Interviewer: A phenylalanine on a loop marks this site on our target, a YokE-like PH domain-containing protein from Actinomycetes.

The target sequence is: MAEKIVHRAQSLVEPGEIVQGAFAGQPTITNRIGQGGYRIVVATDRRFLVFRSGTFSQTVIKDLVEESPRDQRLGEPGGIFHDVAVGSLTMKVNFRYFAQVRAIDLALDPSGS

The starting 82-residue minibinder is: GKVSKKPAFAIIDEIMKGINEMARPLILMAFKVAGEELTPEEEEAIDFLEDNMIHIAKNPKKYPEYVKYAKLYKKLKKLINQ

Modelled complex:
Amino acid sequence: MAEKIVHRAQSLVEPGEIVQGAFAGQPTITNRIGQGGYRIVVATDRRFLVFRSGTFSQTVIKDLVEESPRDQRLGEPGGIFHDVAVGSLTMKVNFRYFAQVRAIDLALDPSGS
Amino acid sequence: GKVSKKPAFAIIDEIMKGINEMARPLILMAFKVAGEELTPEEEEAIDFLEDNMIHIAKNPKKYPEYVKYAKLYKKLKKLINQ
């Protein structure tokens, strides 16, 4: 699932920009079914990009919602869901994406992993 | 099937009362039981549930708030496989 998101994201970034990881999550502010859907976060060597996804789909990349600096740690993940903050957004990320979360932090701050 | 739709609606009602981060893929399974055709991306979203439910079942004291969703998953999976 994450591999499909990373693959799709490569065509959405600038030439020479490197996708370092990607994952989907459910916004904690809008985690009710009628108020929003999944978000997709793409971390590159330059920035975080946040896209809308589907109400139920985690891999379809829709419109860009937010772009933020590539200077935030996502945090060591644990449990079934890990709380992630990116820019102005807080979301729940399933353990199926934890390898991506770790890879993104390793690329930013190897001493923190 | 004829009886599978009625149990699916009851399960959806139960999920809607206790919405959390596990609810979206379980509702999607319930739609499948009710006869909805899912997109490939939606089918992929369901595929996570089995690994999650196995992990919860092996660690029930660690995840007490999710144990009831493992029961709902089993019911939905049984209805899909009928």

What is the evidence for each substitution's effect?

Designer: Structures and outcomes alike are computed predictions, judged at the interface, rather than measurements. Each binder mutant is compared with the parent sequence, the best so far.

Interviewer: Binder R24, in helix 2, hydrogen-bonds to target Q26 and nearby backbone, while Y66, in helix 4, rests against target I80 and F81. Does the R24N, Y66E mutant bind more tightly than the parent sequence?

Designer: No, less tightly, the prediction says, with no reliable placement. Asparagine probably lacks arginine's reach, and glutamate puts charge against a hydrophobic patch; either could be responsible.

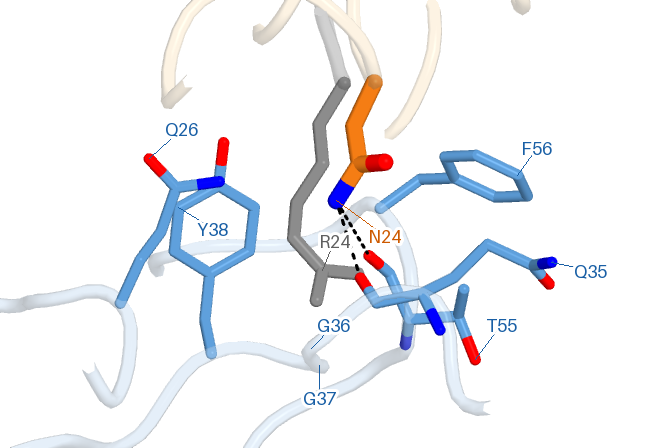
R24N near target Q26, Y38 and T55, with the old side chain gray, the new one orange and target residues blue. Throughout, dashed lines are the polar contacts of just the one model drawn; some don't hold up in repeat predictions, and the text doesn't count them.

Interviewer: Binder P25 grazes target Y38, and H55, in helix 3, lies against target I80 and F95. Should I prioritize P25M with H55W?

Designer: No, predicted binding falls, and the docking is uncertain. Tryptophan may be too bulky, or proline may help shape helix 2.

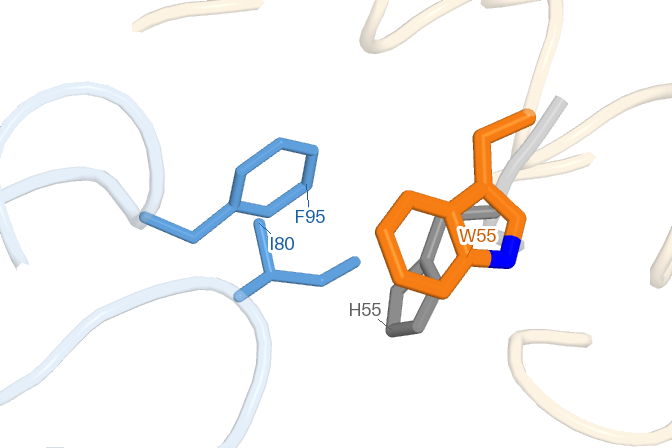
H55W beside target I80 and F95.

Interviewer: How does P25Y look with I56M, which replaces an isoleucine touching target I80?

Designer: Poor; modelled binding deteriorates, without a dependable pose. Both mutants lacking P25 fare worse, though neither isolates it.

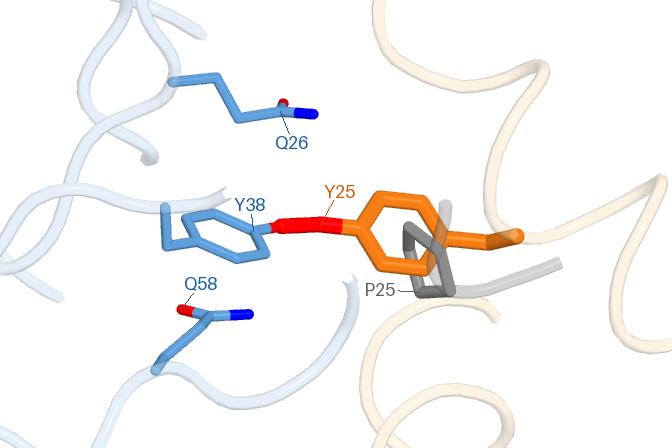
P25Y with target Q26, Y38 and Q58.

Interviewer: Binder E44, in helix 3, forms a salt bridge with target K4. Does E44F disrupt association?

Designer: No, predicted association is promoted, and E44F joins the parent sequence. The ring meets target M1, T59 and R96, and its backbone hydrogen-bonds to that arginine. Broader packing apparently outweighs the salt bridge in this setting.

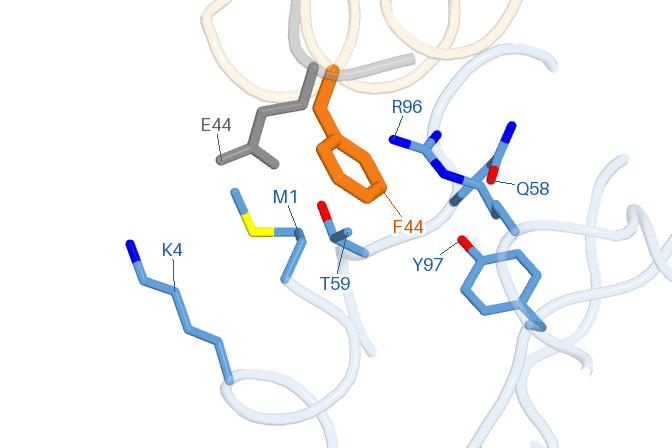
E44F among target M1, K4, T59 and R96.

Interviewer: Binder D47 just brushes target R96. Does D47E, with Y66V at the hydrophobic patch, tighten binding?

Designer: No, computed binding is far weaker, with no trustworthy placement. Valine may not reach the surface tyrosine covers, though D47E could contribute.

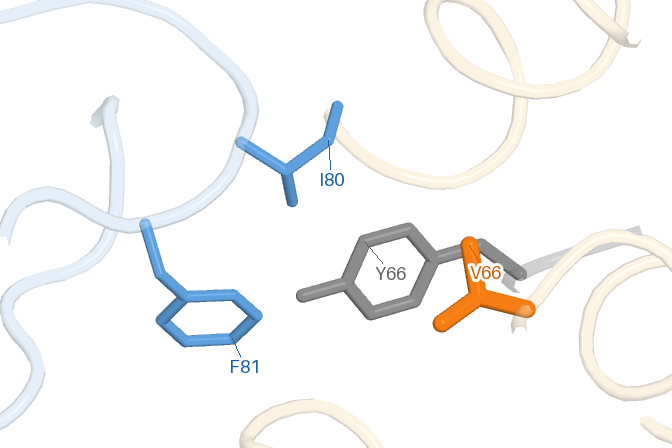
Y66V, overlaid on the parent sequence's pose, beside target I80 and F81.

Interviewer: Binder R24 bonds to several target backbone groups, and loop residue Y63 covers target G79 and I80. Is R24F with Y63M worth prioritizing?

Designer: No, expected binding falls, and no clear pose emerges. Phenylalanine cannot donate arginine's hydrogen bonds, and methionine lacks tyrosine's flat ring; both losses may matter.

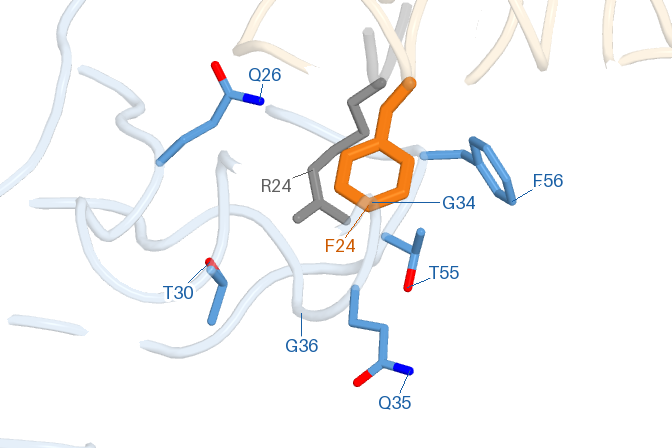
R24F near target Q26, G36, T55 and F56.

Interviewer: Binder loop residue E21 lies against target F81 and K92, its backbone bonding to target Q26. How does E21D look?

Designer: Very poor; predicted binding deteriorates sharply, leaving the placement unresolved. The charge is the same, so the side chain's length or backbone preferences probably matter.

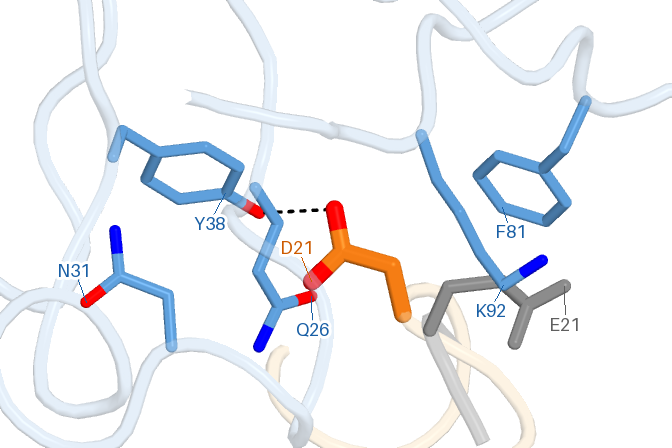
E21D with target Q26, F81 and K92.

Interviewer: Binder L28, in helix 2, leans on that loop phenylalanine, target F56, which E42, in helix 3, only skims. Does L28A with E42Q disrupt association?

Designer: No, modelled association is greatly promoted, and both carry forward. Binder A28, Q42 and A45 all contact target F56, while E41 gains target S57 and F44 gains target Q58. R24 gives up some contacts, including its bond to target Q26. A smaller side chain and a neutral neighbor may let the ring settle between the helices, but their contributions aren't separated.

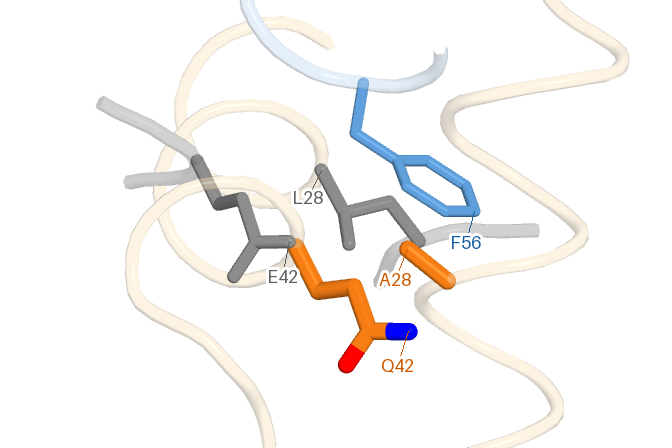
L28A and E42Q around target F56.

Interviewer: Do E41D and F44V, replacing the residues against target S57 and against target M1 and Q58, give tighter binding?

Designer: No, predicted binding is about as tight, so the parent sequence stays. Both shorter residues make only glancing contact, suggesting that the packing they lose contributes little here.

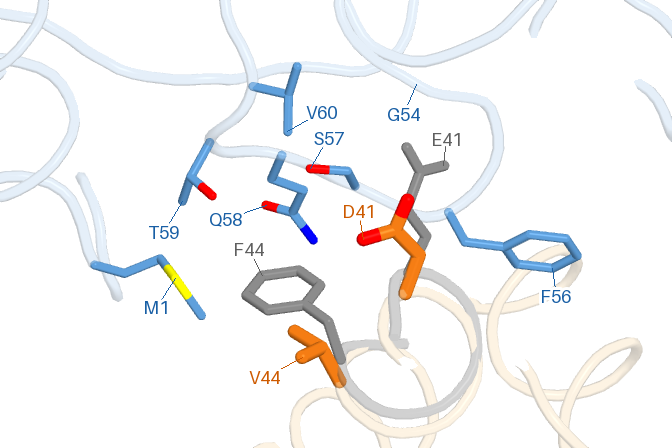
F44V and E41D near target M1, F56, S57 and Q58.

Interviewer: Binder D51, in helix 3, forms a salt bridge with target R96. Should I prioritize D51E?

Designer: Yes, computed binding rises, and it enters the parent sequence. Glutamate keeps the bridge and also lies against target F95, plausibly thanks to its extra methylene.

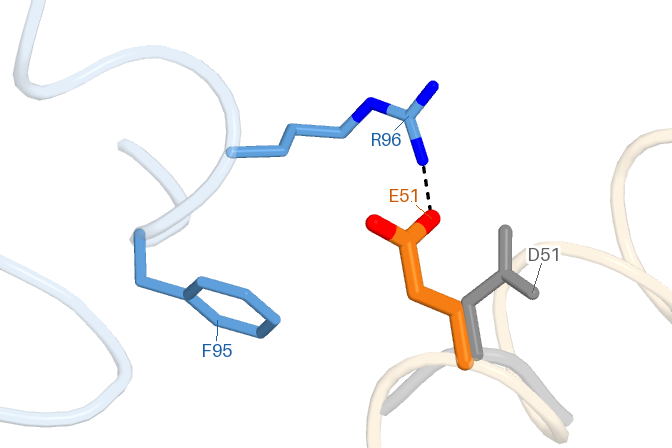
D51E beside target F95 and R96.

Interviewer: Binder F48 spans target Q58, N94 and R96, and Y63 still covers target G79 and I80. How does F48L with Y63L look?

Designer: Very poor; predicted binding drops steeply, with no convincing pose. Leucine is also hydrophobic, so ring shape or reach probably matters at one or both positions.

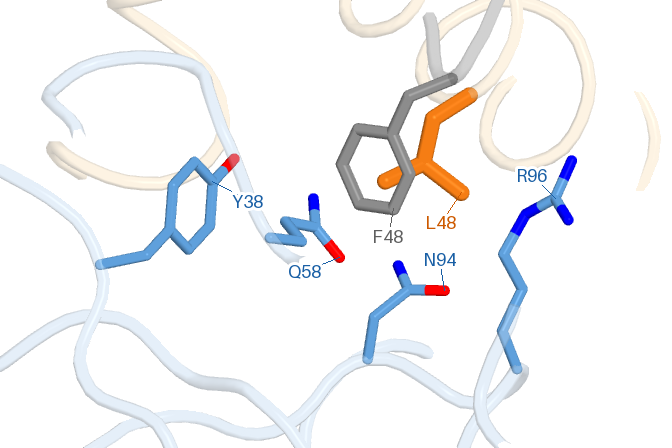
F48L among target Q58, N94 and R96.

Interviewer: Binder A45 touches target F56, and Y66 touches target I80. Does A45E with Y66W disrupt association?

Designer: Yes, severely, in the prediction. Yet both contacts persist, E45 adds a hydrogen bond to target Y38, and R24 loses only target G37, so the contacts don't explain it. Burying charge beside the phenylalanine is one possibility.

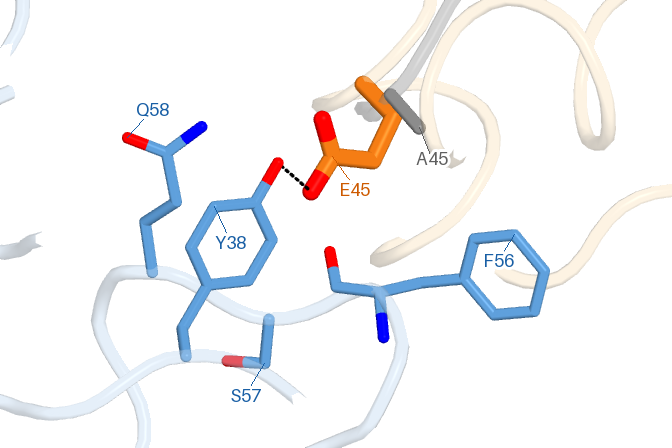
A45E beside target Y38 and F56.

Interviewer: Binder E21 now has a salt bridge to target K92, and N52 hydrogen-bonds to target N94. Does the E21Q, N52T mutant bind more tightly?

Designer: No, it is predicted to bind far less tightly, and cannot be placed reliably. Glutamine removes the charge, and threonine may fall short of asparagine's partner.

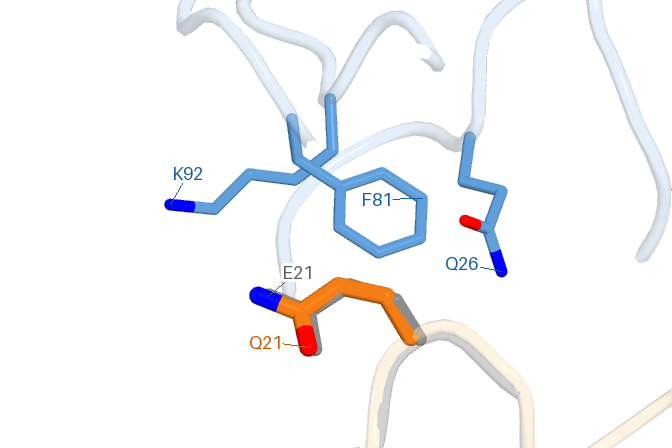
E21Q near target Q26, F81 and K92.

Interviewer: Binder loop residue N20 has no lasting target contact, while F44 meets target M1 and Q58. Should I prioritize N20P with F44E?

Designer: Yes, expected binding rises, and both carry forward, although E21 loses its salt bridge. The restored glutamate now hydrogen-bonds to target S57 and T59 and the backbone of target Q58 and T59, rather than pairing with target K4. Intervening substitutions may have changed what suits position 44, or proline may supply the gain by stiffening the loop.

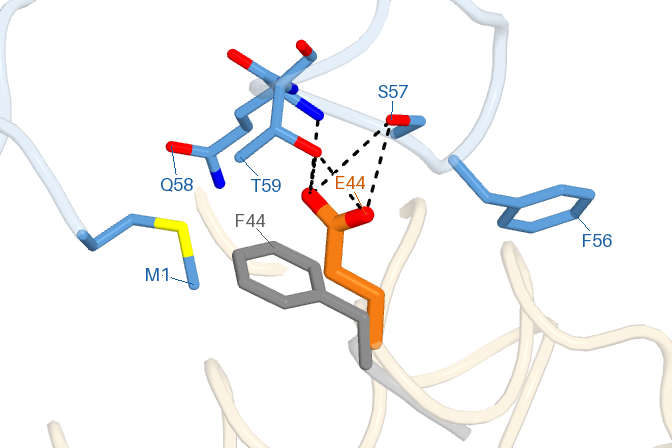
F44E with target S57, Q58 and T59.

Interviewer: Binder K58, in helix 3, makes no consistent target contact. How does K58Q look?

Designer: Unremarkable, with predicted binding essentially unchanged, so it isn't kept. Glutamine doesn't engage the target either, which is probably why.

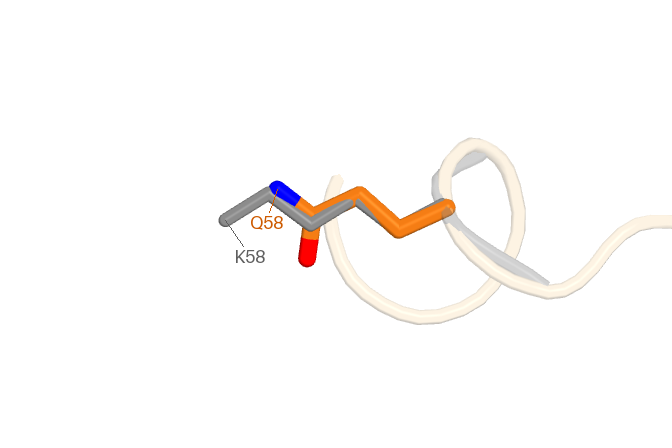
K58Q, with no target residue close enough to draw.

Interviewer: Binder R24 bonds to the backbone of target I33, G36 and T55, and E44 holds its new hydrogen bonds. Does R24H with E44Y disrupt association?

Designer: Yes, modelled association is badly disrupted. Histidine still touches target T55 and F56 but loses the backbone bonds. Tyrosine trades glutamate's network for a bond to target R96, and binder E51 slips off target F95. Losing either network could explain it.

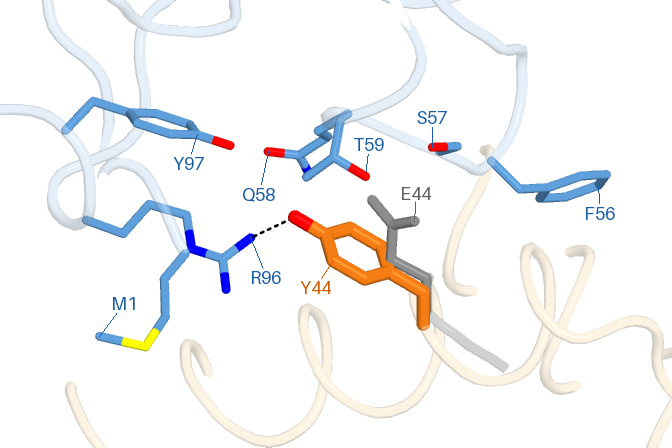
E44Y near target S57, Q58, T59 and R96.

Interviewer: Which design comes out best?

Designer: The one carrying N20P, L28A, E42Q and D51E, with position 44 back at glutamate. Its predicted binding is far better than the start's, with a confidently modelled interface.

Its sequence is: GKVSKKPAFAIIDEIMKGIPEMARPLIAMAFKVAGEELTPEQEEAIDFLEENMIHIAKNPKKYPEYVKYAKLYKKLKKLINQ

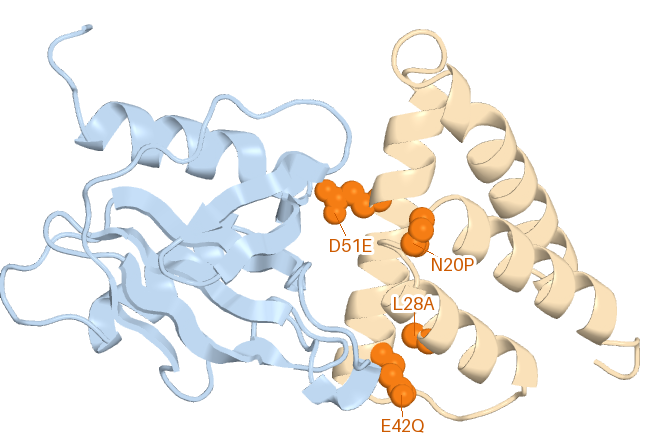
The final complex, target pale blue and binder pale orange, with side chains that differ from the start as orange spheres.

Interviewer: What does this target want from a binder?

Designer: The predictions favor small or neutral residues around target F56: binder A28, Q42 and A45. They favor arginine at 24 for reaching target backbone, asparagine at 52 for target N94, and glutamate over aspartate at 21, beside target F81 and K92, and at 51, beside target F95 and R96. Aromatics suit binder 48, against target Q58, N94 and R96, and tyrosines suit 63 and 66, over target I80. Position 44 depends on context, with glutamate bonding to the target loop in the best design, which also has proline at 20.

They disfavor shortening E21, and mutants that replace R24 or P25, swap those aromatics for aliphatic residues, or put charge at 45. Only the E21 warning rests on a single substitution; the others come from pairs, where blame is less certain.